Designing a minibinder for a Moraxellaceae DUF4352 protein

A lone tryptophan sits in a short helix near the end of the target, a DUF4352 domain-containing protein from Moraxellaceae. An 85-residue minibinder lies against it and the neighbouring strands. All structures and outcomes here are computed predictions, not laboratory measurements.

Target sequence: MINRFGSSPGKLHDARLYGFLLDLDPKTFNLNVLLYIHLFSDFKSNKYCLEKGLVVFENASIDKFSITNDLGSGQFYIIDYVVENLGNEKFKFTFAFNDSSIDLVITAENIKLITSGLVEEKEEQFLPTDWLNLLN

Starting binder: SKDFDEDDKFKLSRFSADDDPKSDHPRVVFFFDGFDDDYETDDEEVDASVLYDLFKPLLKRYFEKNGISMSDDELERMASKFFRI

Co-folded model of the target and the binder:
Amino acid sequence: MINRFGSSPGKLHDARLYGFLLDLDPKTFNLNVLLYIHLFSDFKSNKYCLEKGLVVFENASIDKFSITNDLGSGQFYIIDYVVENLGNEKFKFTFAFNDSSIDLVITAENIKLITSGLVEEKEEQFLPTDWLNLLN
Amino acid sequence: SKDFDEDDKFKLSRFSADDDPKSDHPRVVFFFDGFDDDYETDDEEVDASVLYDLFKPLLKRYFEKNGISMSDDELERMASKFFRI
């Protein structure tokens, strides 16, 4: 059964996608896909309230991934995702972004969200680049 | 395996990919840059076949390092399950 987070796609609304990690479990040969994101929770006092996060897709495959290069674009914000139950404990996640130049469709057994627990106030919708520390 | 600042990585292109040579298992990190004044990365499209081509040599290296015999056909069948191509 998909976890409670995966059944509520609005939690990722306006999150920014920075990249992803493809990680192969050498014992099971299952692929885990981790999305590096920031969550957006509020705008107050002329600052954005942002929080680093990882969206983890367990035992996954990438059904579709493409990015069409586009001048002046590279900031991908998640609008929503749709979840389809494929049976056999597998779910298909189809993402919608603010920019039609990116497509992402993932099949996985589970989706979960790991957050830093630290909300940062920034003048721009951008967090620092030290993403690898979230894995620890 | 690399000598660059991670901030420079984010500034230089829309896409960057790297392996993690310190990882005990196959791993590829893919980052999207924000706005960039440098237009030298004029590639029209990056898709799942690019990810497949980056990942397959890492799988092969991992299996060889761990004494697992794998033919090229077996390796391709395994990797193709992770990506639509």

Mutations are always in the binder, and target residues are marked as such. Each trial modifies the running best, initially the starting binder, and is compared with it.

1. Q: What follows from methionine in place of Phe15, glutamate in place of Phe32 and tyrosine in place of Phe55? Phe15 has no regular partner, loop residue Phe32 nestles among target Tyr18, Phe20, Ile67 and Phe76, and helical Phe55 meets target Leu22, Leu24 and Leu31. A: The variant is expected to be a far weaker binder, with no reliable placement. Burying a charge at position 32 is a plausible cause.

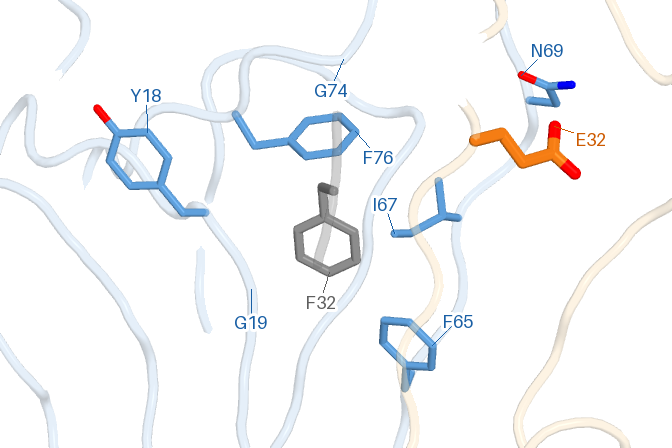
Glutamate (orange) in place of Phe32 (gray), overlaid on the earlier pose, with target residues including Tyr18, Ile67 and Phe76 in blue. Only one of the repeated predictions is pictured each time, with dashes for its possible hydrogen bonds; the description keeps to bonds found in a majority of the models.

2. Q: How about aspartate in place of His25 and phenylalanine in place of Gly34? His25, on a strand, hydrogen-bonds to target Asp23 and the Leu24 backbone; Gly34 grazes target Gly74 and Gln75. A: The pair is predicted to impair binding, and its position is uncertain. The new aspartate may repel target Asp23.

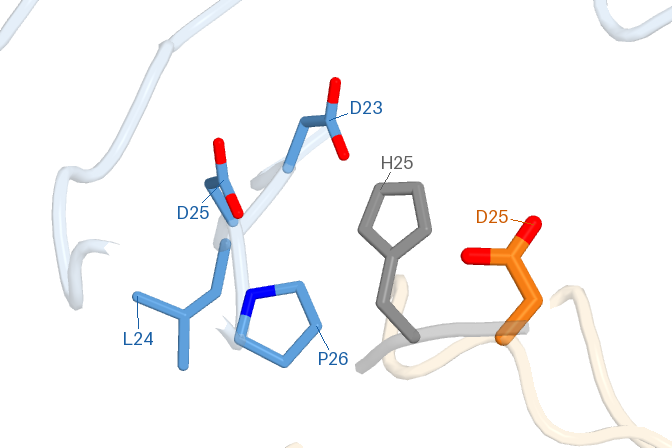
Aspartate in place of His25, near target Asp23, Leu24 and Pro26.

3. Q: What do arginine in place of Lys11, leucine in place of Ala48 and lysine in place of Phe82 do? Lys11 has no stable contact, Ala48 bonds backbone to backbone with target Phe65, and helical Phe82 rests on target Leu24, Phe29 and Leu31. A: They outperform in silico and are carried forward. Leu48 adds packing on target Ile62 and Phe65, Lys82 hydrogen-bonds to target Asn59, and Arg11 stays free. Either the fuller packing or the polar bond could explain the gain.

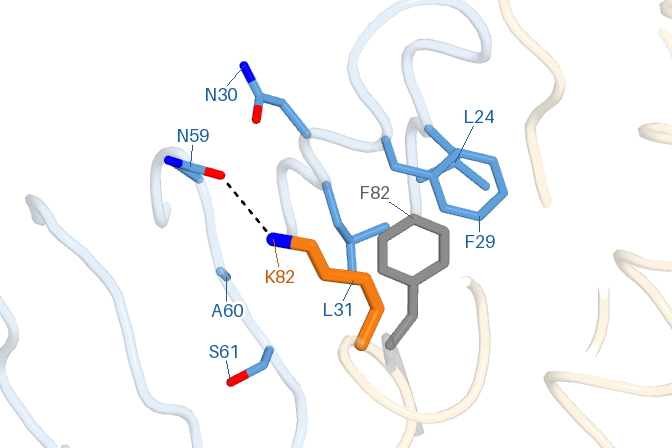
Lysine in place of Phe82, near target Phe29, Leu31 and Asn59.

4. Q: What about histidine in place of Asp5 and proline in place of Glu44? Both sit in loops, Asp5 without a regular partner and Glu44 brushing target Ile67 to Asn69. A: Predicted binding is about level, and the running best stays. His5 and Pro44 only skim the target, perhaps why little changes, although Leu48 loses its backbone bond.

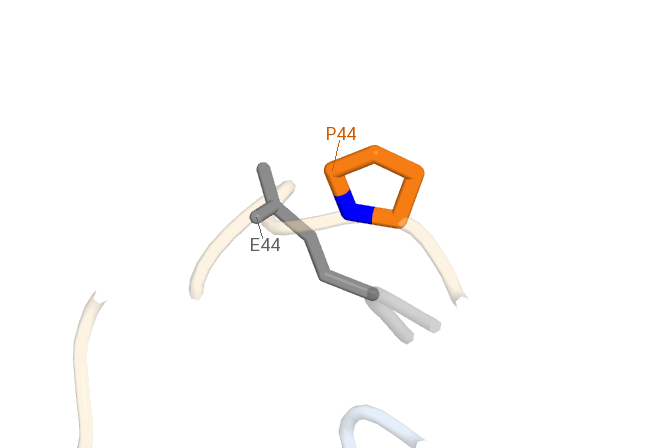
Proline in place of Glu44, with no target residue close enough to draw.

5. Q: How do leucine in place of Phe32, glycine in place of Glu44 and glutamate in place of Phe55 fare? Phe32 occupies its hydrophobic pocket, Glu44 is peripheral, and Phe55 covers target Leu22 and Leu24. A: They come out far behind in the prediction, without a dependable pose. Leucine keeps position 32 nonpolar, so a charge facing the target leucines is the likelier problem.

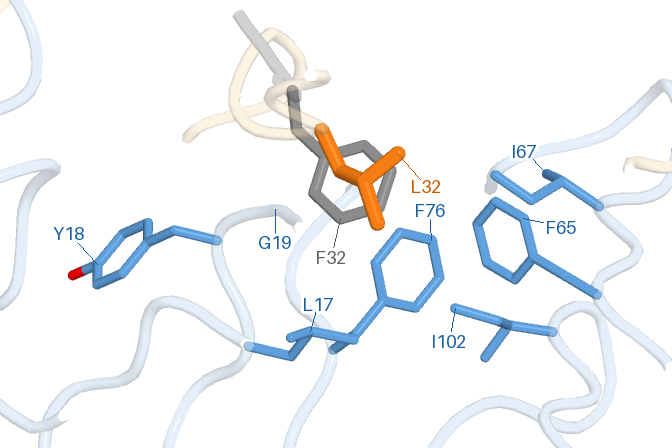
Leucine in place of Phe32, near target Tyr18, Ile67 and Phe76.

6. Q: What happens with valine in place of Phe10, glutamate in place of Phe32 and histidine in place of Leu48? The originals touch target Phe126, the Phe76 pocket, and target Ile62 and Phe65, respectively. A: Binding is predicted to be much weaker, and no clear pose emerges. Polar groups at two greasy sites probably carry a cost for shedding water.

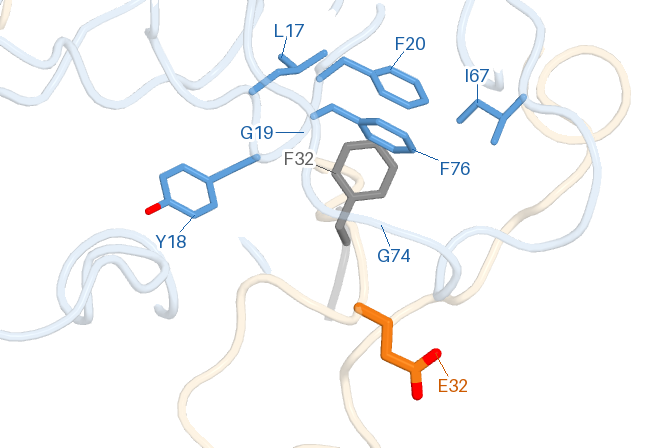
Glutamate in place of Phe32, near target Phe20, Ile67 and Phe76.

7. Q: What comes of leucine in place of Phe30, valine in place of Phe32 and isoleucine in place of Thr41? Strand residue Phe30 lies on target Phe20, Phe32 fills the adjoining pocket, and Thr41 touches target Asn69. A: The set is predicted to improve binding and becomes the running best. Leu30 meets target Phe65, Val32 still reaches target Phe20, Ile67 and Phe76, and Ile41 hardly touches. The binder shifts, and its Phe31 gains target Tyr18, Leu127 and Leu134. Smaller side chains may let the strand settle more snugly.

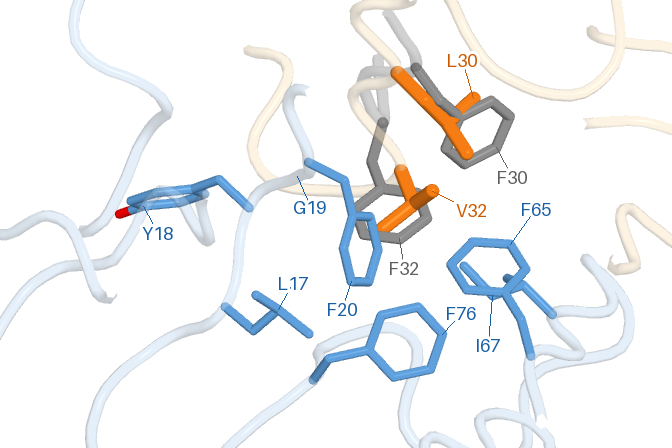
Valine in place of Phe32 and leucine in place of Phe30, near target Phe20, Phe65 and Phe76.

8. Q: What about serine in place of Leu12, leucine in place of Asp33 and tryptophan in place of Leu51? Leu12 has no lasting contact, loop residue Asp33 forms a salt bridge with target Arg16, and helical Leu51 touches target Phe65. A: The variant underperforms badly in silico and has no trustworthy placement. Leucine cannot form that bridge, and tryptophan may crowd the helix.

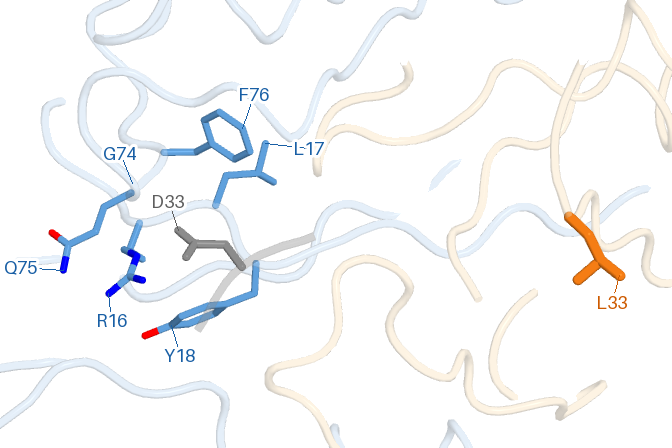
Leucine in place of Asp33, overlaid on the earlier pose, near target Arg16 and Phe76.

9. Q: How do histidine in place of Phe4, histidine in place of Val28 and valine in place of Phe31 fare? Phe4 has no regular partner, Val28 pairs with the target Leu22 backbone, and Phe31 sits among target Tyr18, Tyr36, Leu127 and Trp131. A: A much weaker binder is expected, with its pose unresolved. Valine is probably too small for this aromatic hollow.

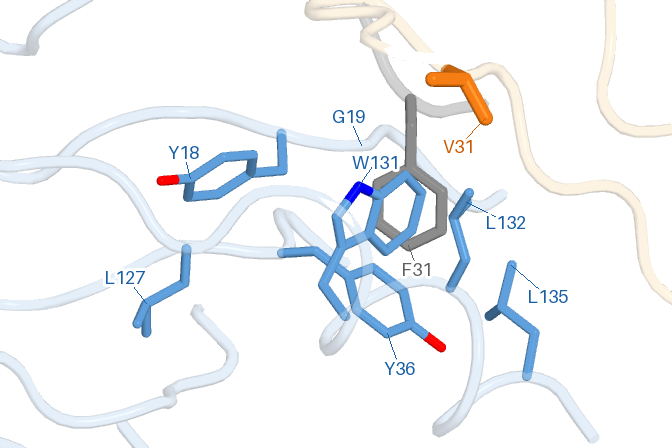
Valine in place of Phe31, near target Tyr18, Tyr36 and Trp131.

10. Q: What follows from asparagine in place of Ser1, histidine in place of Phe31 and tryptophan in place of Leu48? Ser1 is unengaged, Phe31 fills the hollow, and Leu48 contacts target Ile62 and Phe65. A: This falls far behind in the prediction. The binder docks differently, with His31 beside target Leu22 to Leu24 and Trp48 keeping only its backbone bond. Both hydrophobic anchors appear lost.

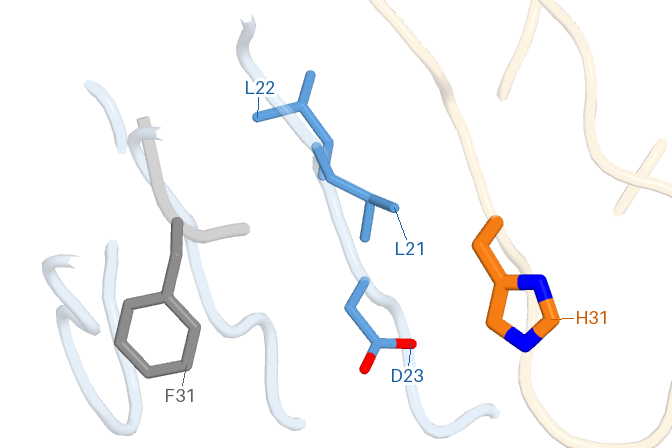
Histidine in place of Phe31, with the earlier binder superimposed, near target Leu21, Leu22 and Asp23.

11. Q: What do methionine in place of Gly34, serine in place of Ile41 and isoleucine in place of Lys82 do? Gly34 bonds to the target Leu127 backbone, Ile41 grazes target Asn69, and Lys82 hydrogen-bonds to target Asn59. A: They are predicted to impair binding severely. Met34 touches target Phe126, Ser41 is free, and Ile82 packs on target Leu24, Phe29 and Leu31. Losing the bonds to target Leu127 and Asn59, plus some Phe31 packing, may outweigh that.

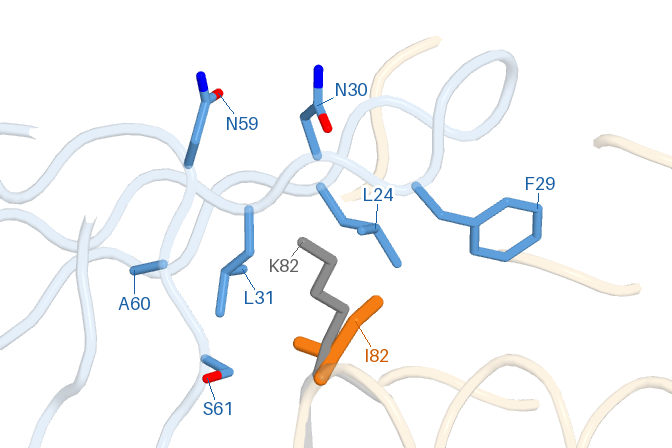
Isoleucine in place of Lys82, near target Leu24, Phe29 and Asn59.

12. Q: What about glutamate in place of Asp3 and glutamate in place of Asp36? Both lie in loops, and only Asp36 has a steady partner, target Phe126. A: The variant is predicted to bind more tightly and becomes the running best. The glutamates' contacts are unchanged and do not explain this. Elsewhere, binder Ser16 reaches target Leu135 and binder Arg27 bonds to the target Leu134 backbone, which may help.

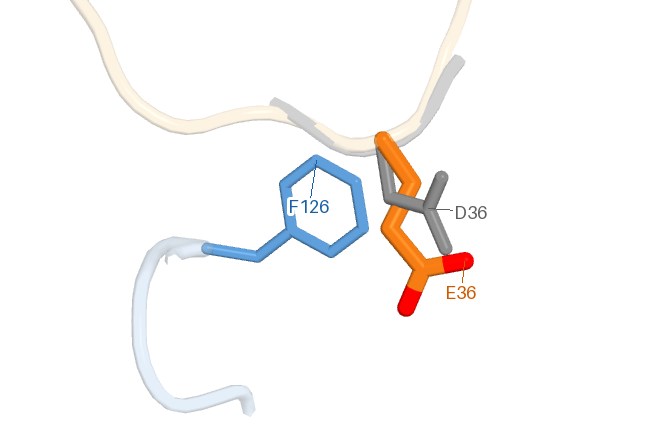
Glutamate in place of Asp36, beside target Phe126.

13. Q: How do asparagine in place of Ser16 and valine in place of Phe63 fare? Ser16, on a strand, touches target Leu135; helical Phe63 skims target Pro26 and Phe29. A: They underperform heavily in silico. Neither new residue holds a contact, and binder Arg27 and Val29 let go of target Leu134, suggesting a loosened grip on that helix.

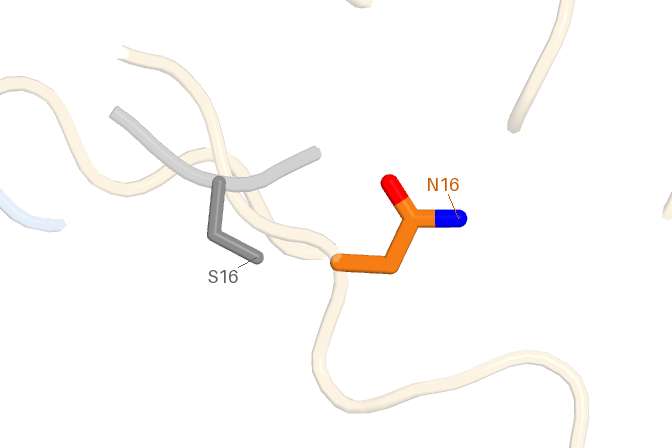
Asparagine in place of Ser16, with the earlier binder superimposed and no target residue close enough to draw.

14. Q: What happens with arginine in place of Lys2, histidine in place of Phe31 and phenylalanine in place of Gly34? Lys2 is unengaged, Phe31 lies against target Trp131, and Gly34 bonds to target Leu127. A: The result is expected to be a weaker binder. The pose slides: His31 moves to target Leu21, and Phe34 takes the pocket by target Phe76. That seems insufficient compensation for leaving the aromatic hollow.

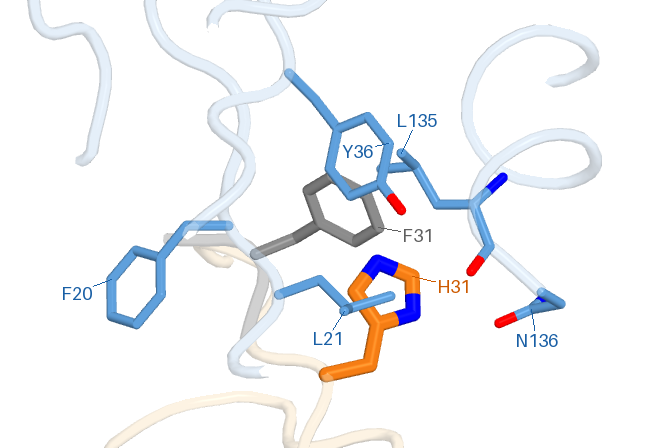
Histidine in place of Phe31, with the earlier binder superimposed, near target Leu21 and Tyr36.

15. Q: What comes of threonine in place of Phe4, phenylalanine in place of Val46 and histidine in place of Lys82? Phe4 is unengaged, strand residue Val46 touches target Phe65, and Lys82 bonds to target Asn59. A: Predicted binding weakens sharply. Phe46 keeps only its backbone bond to target Ile67, and His82 trades target Asn59 for the backbone of target Phe29 and Ala60. Either loss could matter.

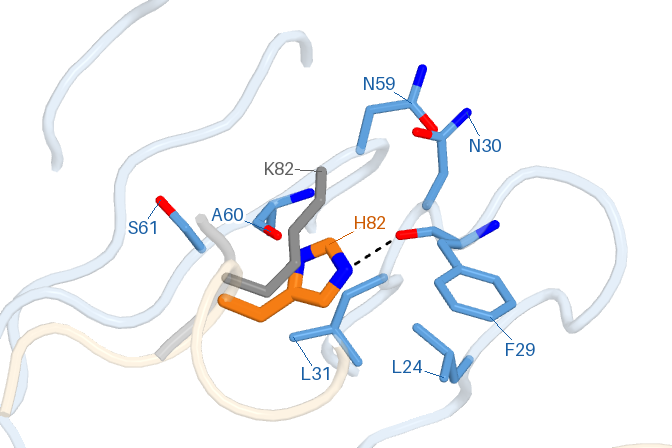
Histidine in place of Lys82, near target Phe29, Asn59 and Ala60.

16. Q: What about phenylalanine in place of Arg27, alanine in place of Glu44 and leucine in place of Val46? Arg27 touches target Leu21 and bonds to target Leu134, Glu44 pairs with the target Asn69 backbone, and Val46 meets target Phe65. A: They come out far behind in the prediction. Ala44 and Leu46 preserve their contacts, whereas Phe27 touches only target Asp23, so the missing arginine bond is the main suspect.

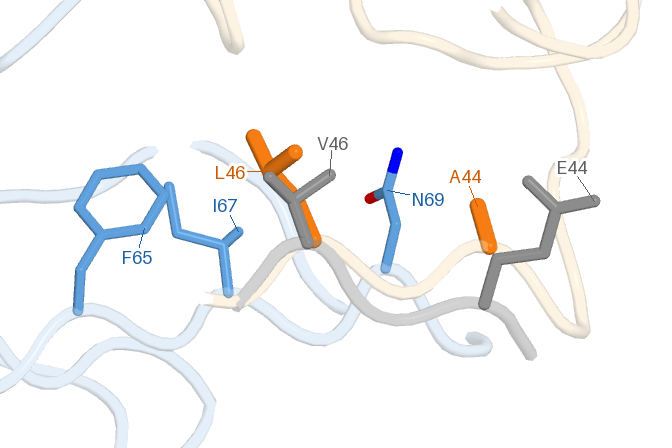
Leucine in place of Val46 and alanine in place of Glu44, near target Phe65, Ile67 and Asn69.

The best design overall comes from trial 12 and includes the mutations of trials 3 and 7. It is predicted to bind far more tightly than the start, with a confidently modelled interface.

Final binder: SKEFDEDDKFRLSRFSADDDPKSDHPRVVLFVDGFEDDYEIDDEEVDLSVLYDLFKPLLKRYFEKNGISMSDDELERMASKKFRI

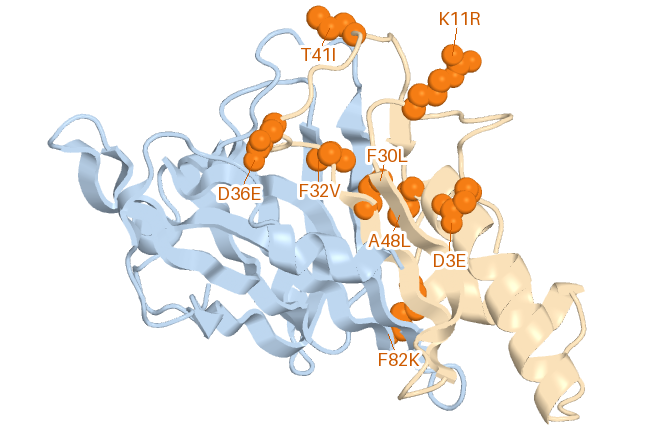
The final complex, with the target pale blue, the binder pale orange and the mutated side chains as orange spheres.

The predictions favor a binder that pairs backbones with two target strands, Tyr18 to Leu24 and Ile62 to Ile67. They favor Phe31 in the hollow by target Trp131, flanked by compact, nonpolar Leu30 and Val32, with hydrophobic Val46, Leu48, Leu51 and Phe55 covering target Phe65, Leu22 and Leu24. Around this core they favor polar links: binder His25 to target Asp23, Arg27 to the target Leu134 backbone, Asp33 to target Arg16 and Lys82 to target Asn59.

They disfavor charge at binder positions 32 and 55, a smaller or polar residue at 31, bulk in place of Gly34, and large rings at 46, 48 and 51. Because mutations always came in groups, each single-position preference remains an inference.